# Stepwise mutation of a nanobody against ribonuclease P protein

The target was the ribonuclease P protein component of *Francisella tularensis*.

Target sequence: NILDKSEIQQAFDSVENKLRTLHFTFLLAKRNIKDPGLCVILTKKYIKKATKRNLCRRIIKESFLLHKDLLDHKSLIVLSKKT

Starting nanobody, numbered sequentially along its chain: QVQLVESGGGSVQAGGSLRLSCAASGNTDSIFLMGWFRQAPGKEREGVAALIWETGTPYYADSVKGRFTVSLDNAKNTVYLQMNSLKPEDTALYYCAASEIDYPGYPLFRWMYDYWGQGTQVTVSA

Backbone model:
């Protein structure tokens, strides 16, 4: 599930783990319901073309859906990095 | 890849002032946010102040607003925390931190920060 505005705030308040990669930081947060949540924040400063940002969001969402069984009671926040 | 070295801690009486410094080195081009955090004995590490590296835009926790000022010296890659009107409850180990996450929405949230200094002690006596 794509997180709504209030769910995003609650996810940030409940972060328990972090994974850094070359291009993204992934924050893992506790979620009160079994169905996992997803929030993707990509900024124009790092990925300037809207079509590329949308493609990147789609790829992240599809990977999330393929692996959602590993994320029971979790929310995943994906953030772009400056470099 | 980013090294942070804090200095300027010490002991002061309530009402006094201290200025903390944090010298950044290494891959400083990757820094988006610089933050100051503190941890008192038996408490969680909490965000105190932060700024956007590129613009100097500051953020403050409510508990220090009006008393603390965060600033940047670009020529020295050094961030300062000017602490005025110090109270005993400001006593803590103060950490400098740096974030490469390009998102300013949670500037005082510790999970946004990737690089940390070793900390400098601030003690405020009554």
């Amino acid at each position: 599930n794509i997180l709504d505005k209030s769910e995003i705030q609650q996810a940030f308040d409940s972060v328990e783990n972090k994974l850094r990669t070359l291009h993204f930081t992934f924050l893992l947060a506790k979620r009160n319901i079994k169905d996992p949540g997803l929030c993707v924040i990509l900024t124009k400063k790092y990925i300037k073309k809207a079509t590329k940002r949308n493609l990147c969001r789609r790829i992240i969402k599809e990977s999330f859906l393929l692996h959602k069984d590993l994320l029971d009671h979790k929310s995943l926040i994906v953030l772009s990095k400056k470099t | 890849q980013v090294q942070l070295v804090e200095s300027g801690g010490g002991s002061v009486q309530a009402g006094g002032s201290l200025r903390l410094s944090c010298a950044a080195s290494g891959n400083t081009d990757s820094i988006f946010l610089m933050g100051w955090f503190r941890q008192a004995p038996g408490k969680e590490r909490e965000g105190v102040a932060a700024l956007i590296w590129e613009t100097g835009t500051p953020y403050y926790a409510d508990s220090v607003k009006g008393r603390f000022t965060v600033s940047l010296d670009n020529a020295k890659n050094t961030v300062y925390l000017q602490m005025n009107s110090l109270k005993p409850e400001d006593t803590a180990l103060y950490y400098c931190a740096a974030s490469e996450i390009d998102y300013p929405g949670y500037p005082l949230f510790r999970w946004m920060y990737d690089y940390w200094g070793q900390g400098t002690q601030v003690t405020v006596s009554a």

All structures and binding outcomes below were predicted by computation, and none was measured.

## CDR3 and CDR1 at the target's helix, strands and loops

Step 1 changed Y to F at position 106 and Y to L at position 115, both in CDR3. Y106 had hydrogen-bonded to target Q9 and lain against Q9 and F12 on the helix, while Y115 had hydrogen-bonded to target R20. The model expected binding to fall, and the starting design remained the parent. No reliable complex emerged, possibly because both hydrogen-bonding hydroxyls were gone.

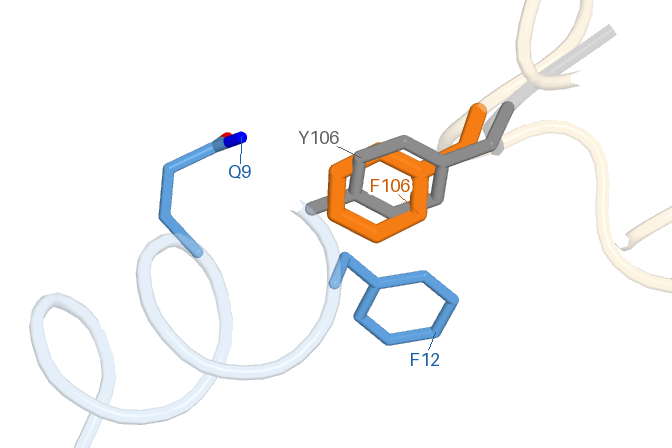
Y to F at position 106 beside target Q9 and F12, with the old side chain gray, the new one orange and target residues blue. Each close-up shows one of several predicted models, with close polar atoms joined by dashes; a bond that most other predictions lack is treated as absent in the text.

Step 2 changed D to V at position 102 and Y to R at position 106, the helix contact. D102 had hydrogen-bonded to target T43, touched K45 and K82, and paired backbones with S80. Predicted affinity was higher, and this variant became the parent. V102 kept the pairing, bonded to target T43 through its backbone and packed against T43, Y46, K81 and K82. R106 retained the Q9 bond and F12 contact, and binder Y103 and M112 now also reached F12. Better packing at either site may have contributed.

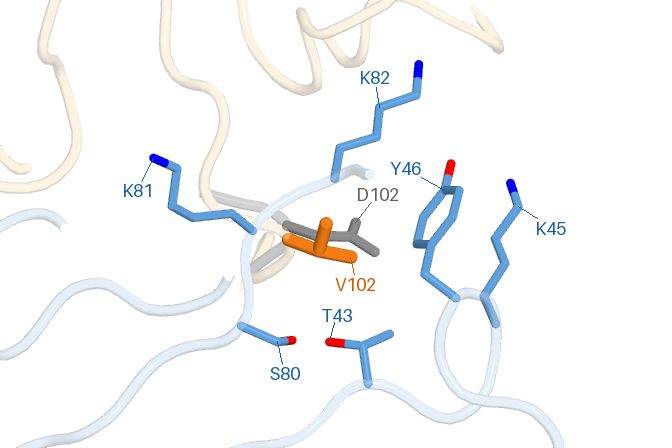
D to V at position 102 among target T43, K45, Y46 and S80 to K82.

Step 3 changed M to L at position 112 and Y to T at position 113. M112 had rested on target F12 and L79, and the Y113 backbone had bonded to target K18. The sequence was predicted to bind far more loosely and was discarded. It could not be placed with confidence, leaving the cause unresolved.

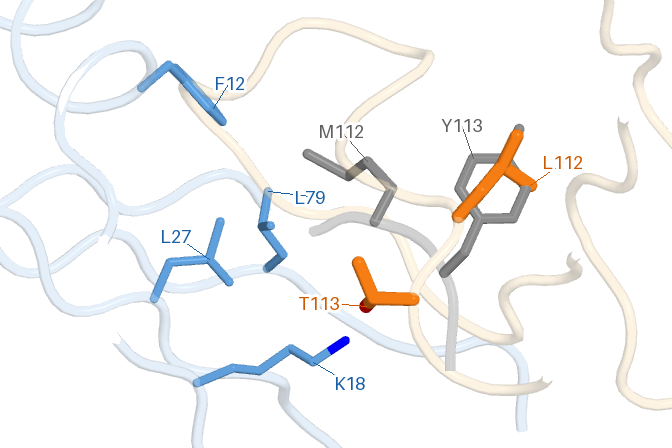
M to L at position 112 and Y to T at position 113, overlaid on the parent's pose near target F12, K18 and L79.

Step 4 changed F to Y at position 32 in CDR1, I to V at position 101 and R to G at position 106. The old residues had contacted target Y46, T25 and L79, and Q9 and F12, respectively. Binding was expected to fall sharply, and the parent was kept. No dependable structure resulted, though glycine would remove the side chain facing the helix and might loosen CDR3.

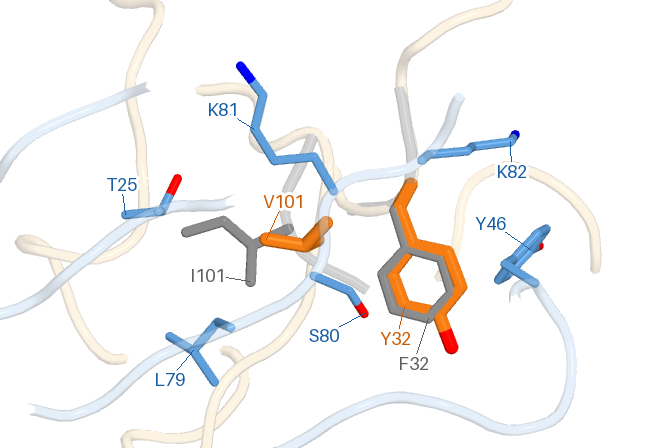
I to V at position 101 and F to Y at position 32, overlaid on the parent's pose near target T25, Y46 and L79.

Step 5 changed S to N at position 30 and F to Y at position 109. S30 had grazed target K82, and F109 had packed against target F12 and V15. Computed affinity was similar, so the parent stayed. N30 reached target K82 and T83, and Y109 bonded to the F12 backbone. These gains may have been offset, since binder D29 lost its bond to target K82 and E100 its packing against target K81.

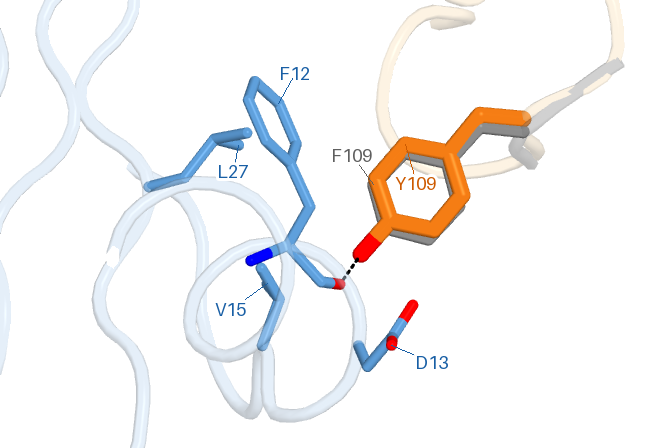
F to Y at position 109 beside target F12, D13, V15 and L27.

Step 6 changed F to N at position 109 and M to L at position 112, replacing two residues that lay against target F12. The sequence was predicted to bind more tightly and became the parent. N109 hydrogen-bonded to the F12 backbone, L112 only brushed target F12, L27 and L79, and R106 gained packing against target Q9. A small polar residue may suit this exposed backbone. Because leucine was tolerated here, threonine became the likelier cause of the loss in step 3.

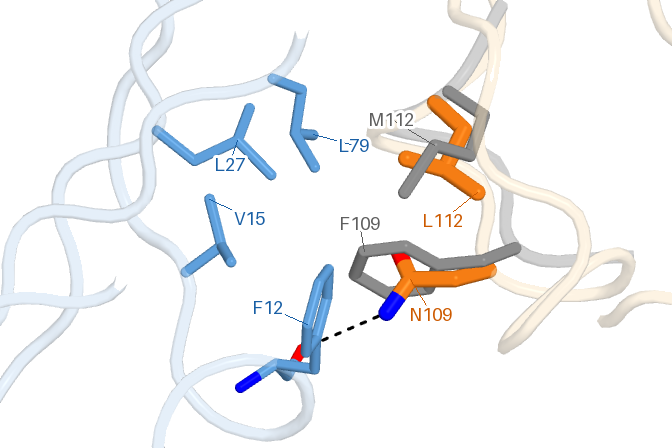
M to L at position 112 and F to N at position 109 near target F12, V15, L27 and L79.

## The basic residues and the neighboring hydrophobic patch

Step 7 changed E to Y at position 54 in CDR2 and D to S at position 114 in CDR3. E54 had formed a salt bridge with target K45, and D114 with target K18 and R20. The model expected binding to fall steeply, and neither mutation was kept. No binding mode was confidently assigned, plausibly because the basic surface had lost both acidic partners.

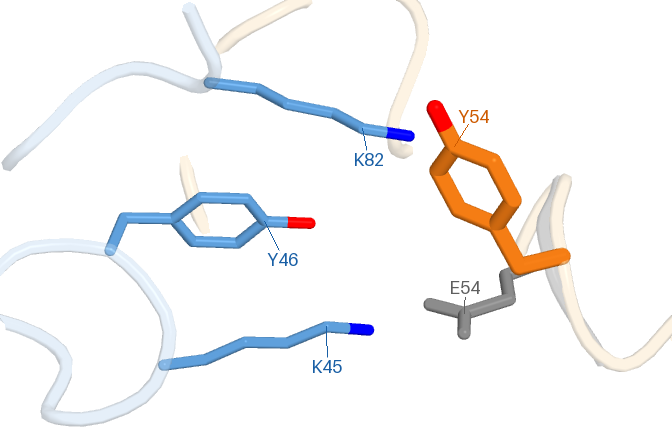
E to Y at position 54, overlaid on the parent's pose near target K45, Y46 and K82.

Step 8 changed E to W at position 100 and V to Y at position 102. E100 had formed a salt bridge with target K81, and the two residues had paired backbones with target K82 and S80, respectively. Predicted affinity was far lower, and the parent was retained. The complex was uncertain, but large rings may not fit where the backbones run so close.

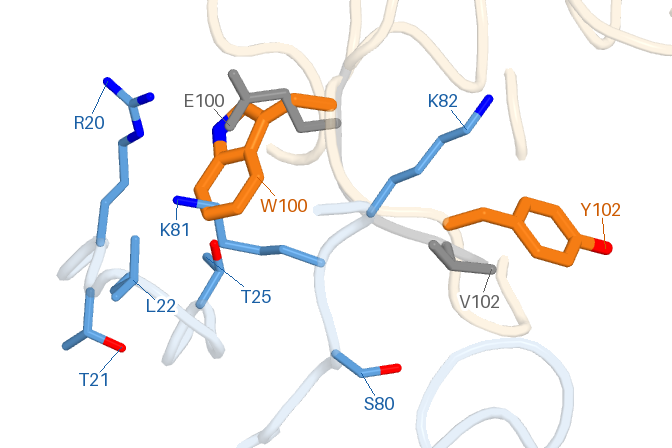
E to W at position 100 and V to Y at position 102, overlaid on the parent's pose near target R20, T25 and S80 to K82.

Step 9 changed I to L at position 101 and Y to V at position 103. I101 had touched target T25 and L79, and Y103 had covered the target's hydrophobic patch of F12, I41 and L79. The sequence was modelled as binding more loosely and was dropped. L101 added target K81 and the E100 backbone bonded to target Y46, but V103 no longer reached I41. Binder I31 and V102 lost their backbone bonds to target K82 and S80, suggesting that the loops had shifted.

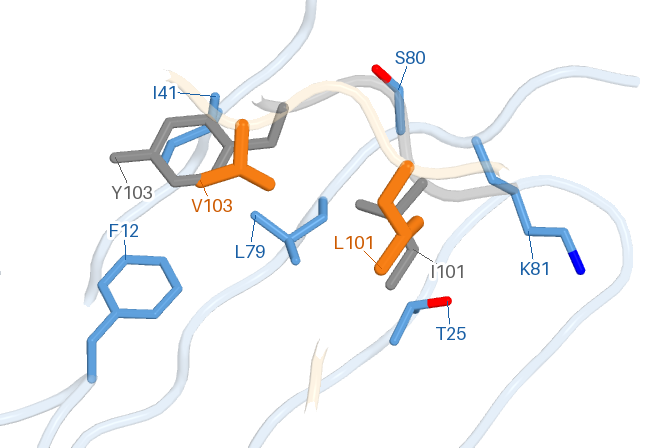
I to L at position 101 and Y to V at position 103 near target F12, T25, I41 and L79.

Step 10 changed E to Q at position 100, I to V at position 101 and L to F at position 108. E100 had engaged target K81 and K82, I101 had touched target T25 and L79, and L108 had made no persistent contact. Binding was expected to rise, and all three mutations were carried forward. Q100 replaced the K81 salt bridge with a hydrogen bond, V101 kept the same partners, and F108 stayed unengaged. Binder E54 gained a hydrogen bond to target Y46, but these modest changes did not clearly explain the improvement.

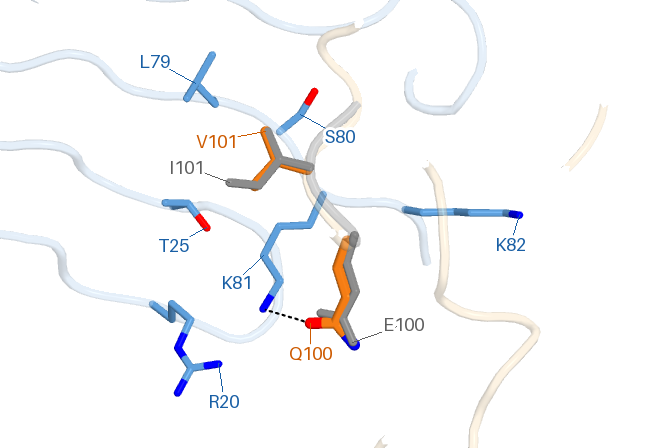
I to V at position 101 and E to Q at position 100 near target R20, T25 and L79 to K82.

Step 11 changed E to D at position 54, Q to E at position 100 and V to E at position 102. The old residues had engaged the target loops carrying K45, Y46, K81 and K82. Predicted affinity was similar, and the parent stayed. D54 formed salt bridges with target K45 and K82, as did E100 with R20 and K81, while E102 hydrogen-bonded to target T43. The cost of stripping water from additional charges may have cancelled their attraction.

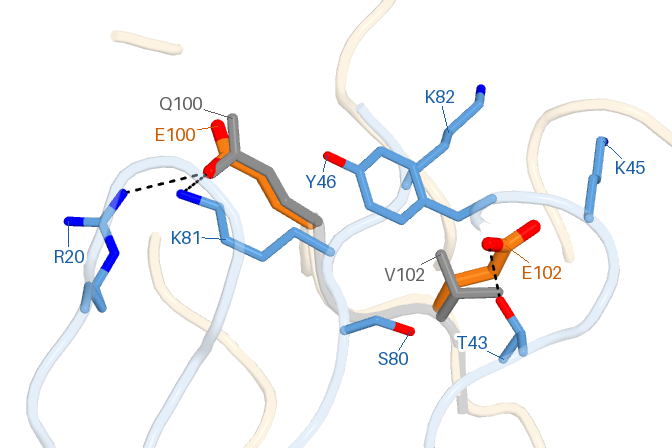
V to E at position 102 and Q to E at position 100 near target R20, T43, K45, K81 and K82.

Step 12 changed I to P at position 31 and Y to R at position 103. The I31 backbone had bonded to target K82, and Y103 had occupied the hydrophobic patch. The sequence was predicted to bind much more loosely and was set aside. No trustworthy placement was found. Proline could have distorted CDR1, and arginine would bring positive charge to a nonpolar site on a basic protein.

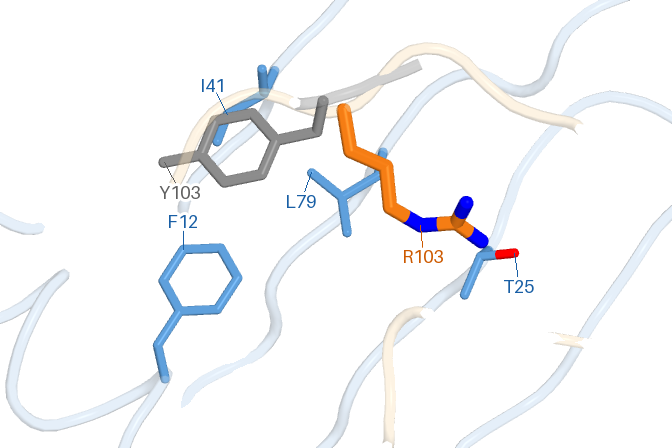
Y to R at position 103, overlaid on the parent's pose near target F12, T25, I41 and L79.

Step 13 changed E to D at position 54, Y to L at position 103 and Y to K at position 115. E54 had bonded to target K45 and Y46, Y103 had covered the patch, and Y115 had skimmed target R20. The model expected binding to fall, so the parent was kept. L103 still touched the whole patch, D54 bridged only to target K82, and K115 had no lasting contact. Loss of the ring at 103, the altered bridge or added positive charge could each have mattered.

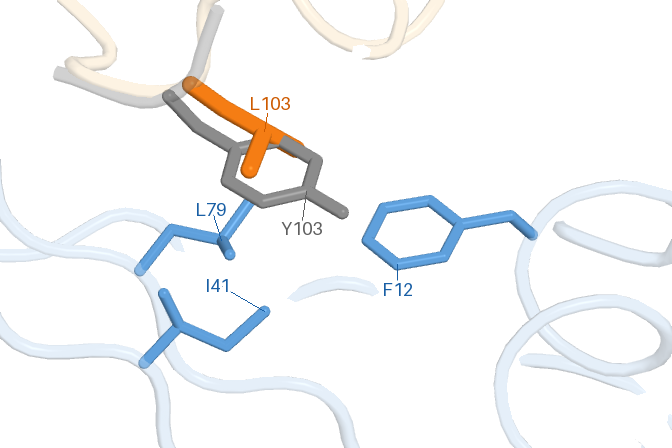
Y to L at position 103 against target F12, I41 and L79.

## The helix contact and the interface margins

Step 14 changed Y to W at position 103, on the patch, and R to I at position 106, where arginine had bonded to target Q9 and touched F12. Computed affinity was far lower, and the variant was dropped. W103 kept the patch contacts and I106 kept F12, but the Q9 bond disappeared, as did that between binder E54 and target Y46. These losses may have outweighed new contacts from Q100 to the target K82 backbone and from W111 to target L27.

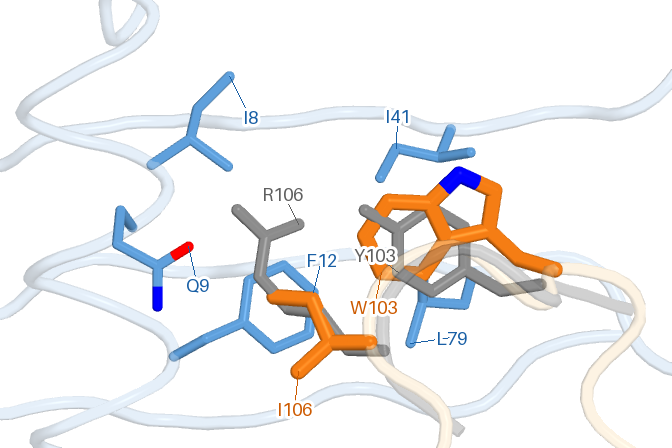
Y to W at position 103 and R to I at position 106 near target Q9, F12, I41 and L79.

Step 15 changed I to L at position 31, Q to N at position 100 and R to Y at position 106. The old residues had hydrogen-bonded to target K82, K81 and Q9, respectively. The sequence was predicted to bind more loosely and was not retained. Backbone bonds to K82 survived, and binder W111 gained a bond to target V15. However, the shorter N100 missed K81 and Y106 packed on the helix without bonding to Q9, which probably weakened the interface.

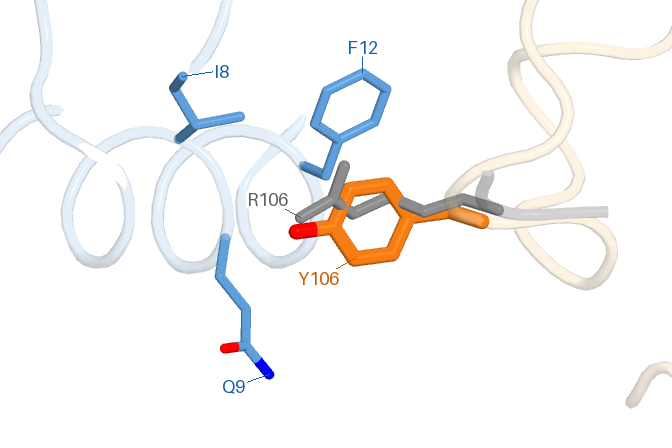
R to Y at position 106 beside target I8, Q9 and F12.

Step 16 changed T to I at position 28 in CDR1 and T to G at position 55 in CDR2. Neither threonine had consistently touched the target. Binding was expected to hold, and the parent stayed. The replacements were equally unengaged. Binder E54 lost its bond to target Y46, suggesting that this bond alone contributed little.

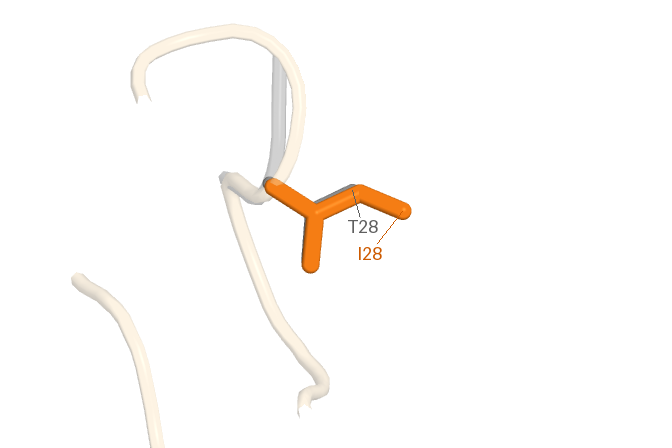
T to I at position 28, with no target residue close enough to draw.

Step 17 changed T to I at position 28, away from the interface, and F to Y at position 32, which had lightly touched target K82. Predicted affinity was similar, and neither mutation was adopted. I28 and Y32 remained just as peripheral. With Y32 and V101 each tolerated in later backgrounds, glycine at 106 became the likeliest explanation for step 4.

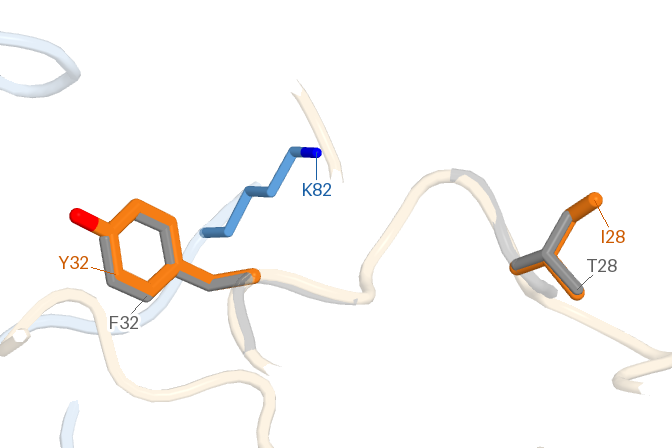
F to Y at position 32 and T to I at position 28, shown with target K82.

Step 18 changed I to V at position 31 and Y to F at position 115. I31 had bonded to target K82 through its backbone, and Y115 had grazed target R20. The sequence was modelled as binding with unchanged tightness, leaving the parent in place. Both contacts persisted, presumably because neither needed the atoms removed.

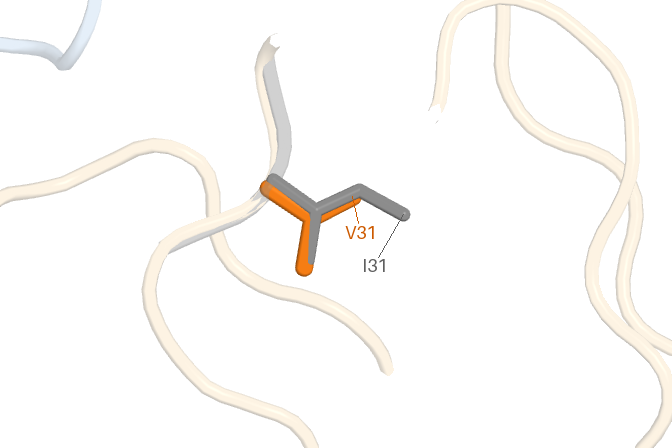
I to V at position 31, with no target residue close enough to draw.

Step 19 changed V to D at position 102 and R to Q at position 106. V102 had packed against target T43, Y46, K81 and K82, and R106 had engaged target Q9 and F12. The model expected binding to fall, and the parent was kept. Q106 preserved both helix contacts, while D102 bonded to T43 but lost the K82 packing, and binder E54 lost its Y46 bond. Poorer packing by aspartate would agree with step 2, although position 106 changed on both occasions.

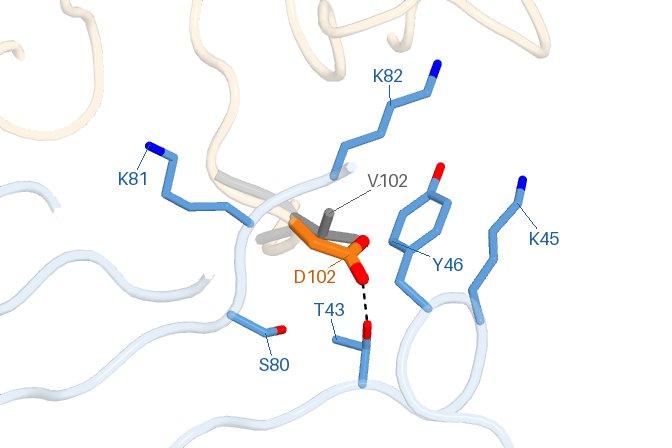
V to D at position 102 among target T43, K45, Y46 and S80 to K82.

## The interface as a whole

The best design came from step 10 and combined the mutations of steps 2, 6 and 10. It was predicted to bind far better than the starting nanobody, with a confidently modelled interface.

Final sequence: QVQLVESGGGSVQAGGSLRLSCAASGNTDSIFLMGWFRQAPGKEREGVAALIWETGTPYYADSVKGRFTVSLDNAKNTVYLQMNSLKPEDTALYYCAASQVVYPGRPFNRWLYDYWGQGTQVTVSA

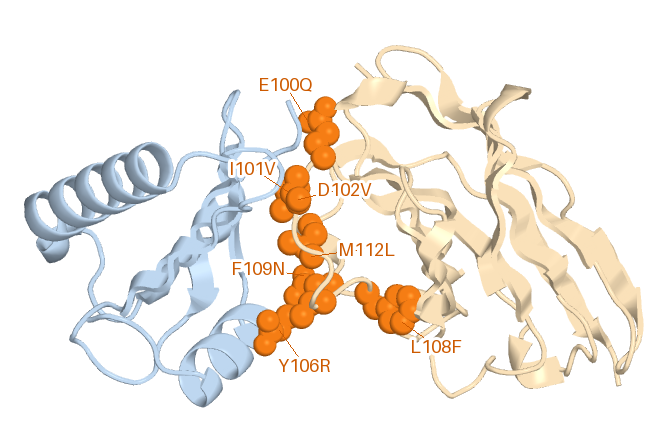
The final complex, with the target pale blue, the binder pale orange and side chains that differ from the start as orange spheres.

Because mutations were always combined, preferences at single positions remain inferences. The predictions favored a CDR3 whose positions 100 and 102 paired backbones with target K82 and S80. They preferred glutamine or glutamate at 100, long enough to reach target K81, and a β-branched residue at 101. Valine suited 102, although glutamate was tolerated in one combination. Tyrosine at 103 covered target F12, I41 and L79, and every variant replacing it was predicted to bind less well.

At the helix, the predictions favored arginine at 106 for target Q9 and F12, and asparagine at 109 for the F12 backbone, alongside leucine at 112. Acidic residues at 54 and 114 met target K45, K18 and R20. Binder W111, never mutated, lay along target V15 to K18, while the backbones of Y113 and CDR1 held target K18 and K82, respectively.

The predictions argued against bulky aromatics at both 100 and 102, removing both acids at 54 and 114, glycine at 106, threonine at 113, and proline at 31 together with arginine at 103. Additional salt bridges and mild changes at the margins brought no clear predicted gain.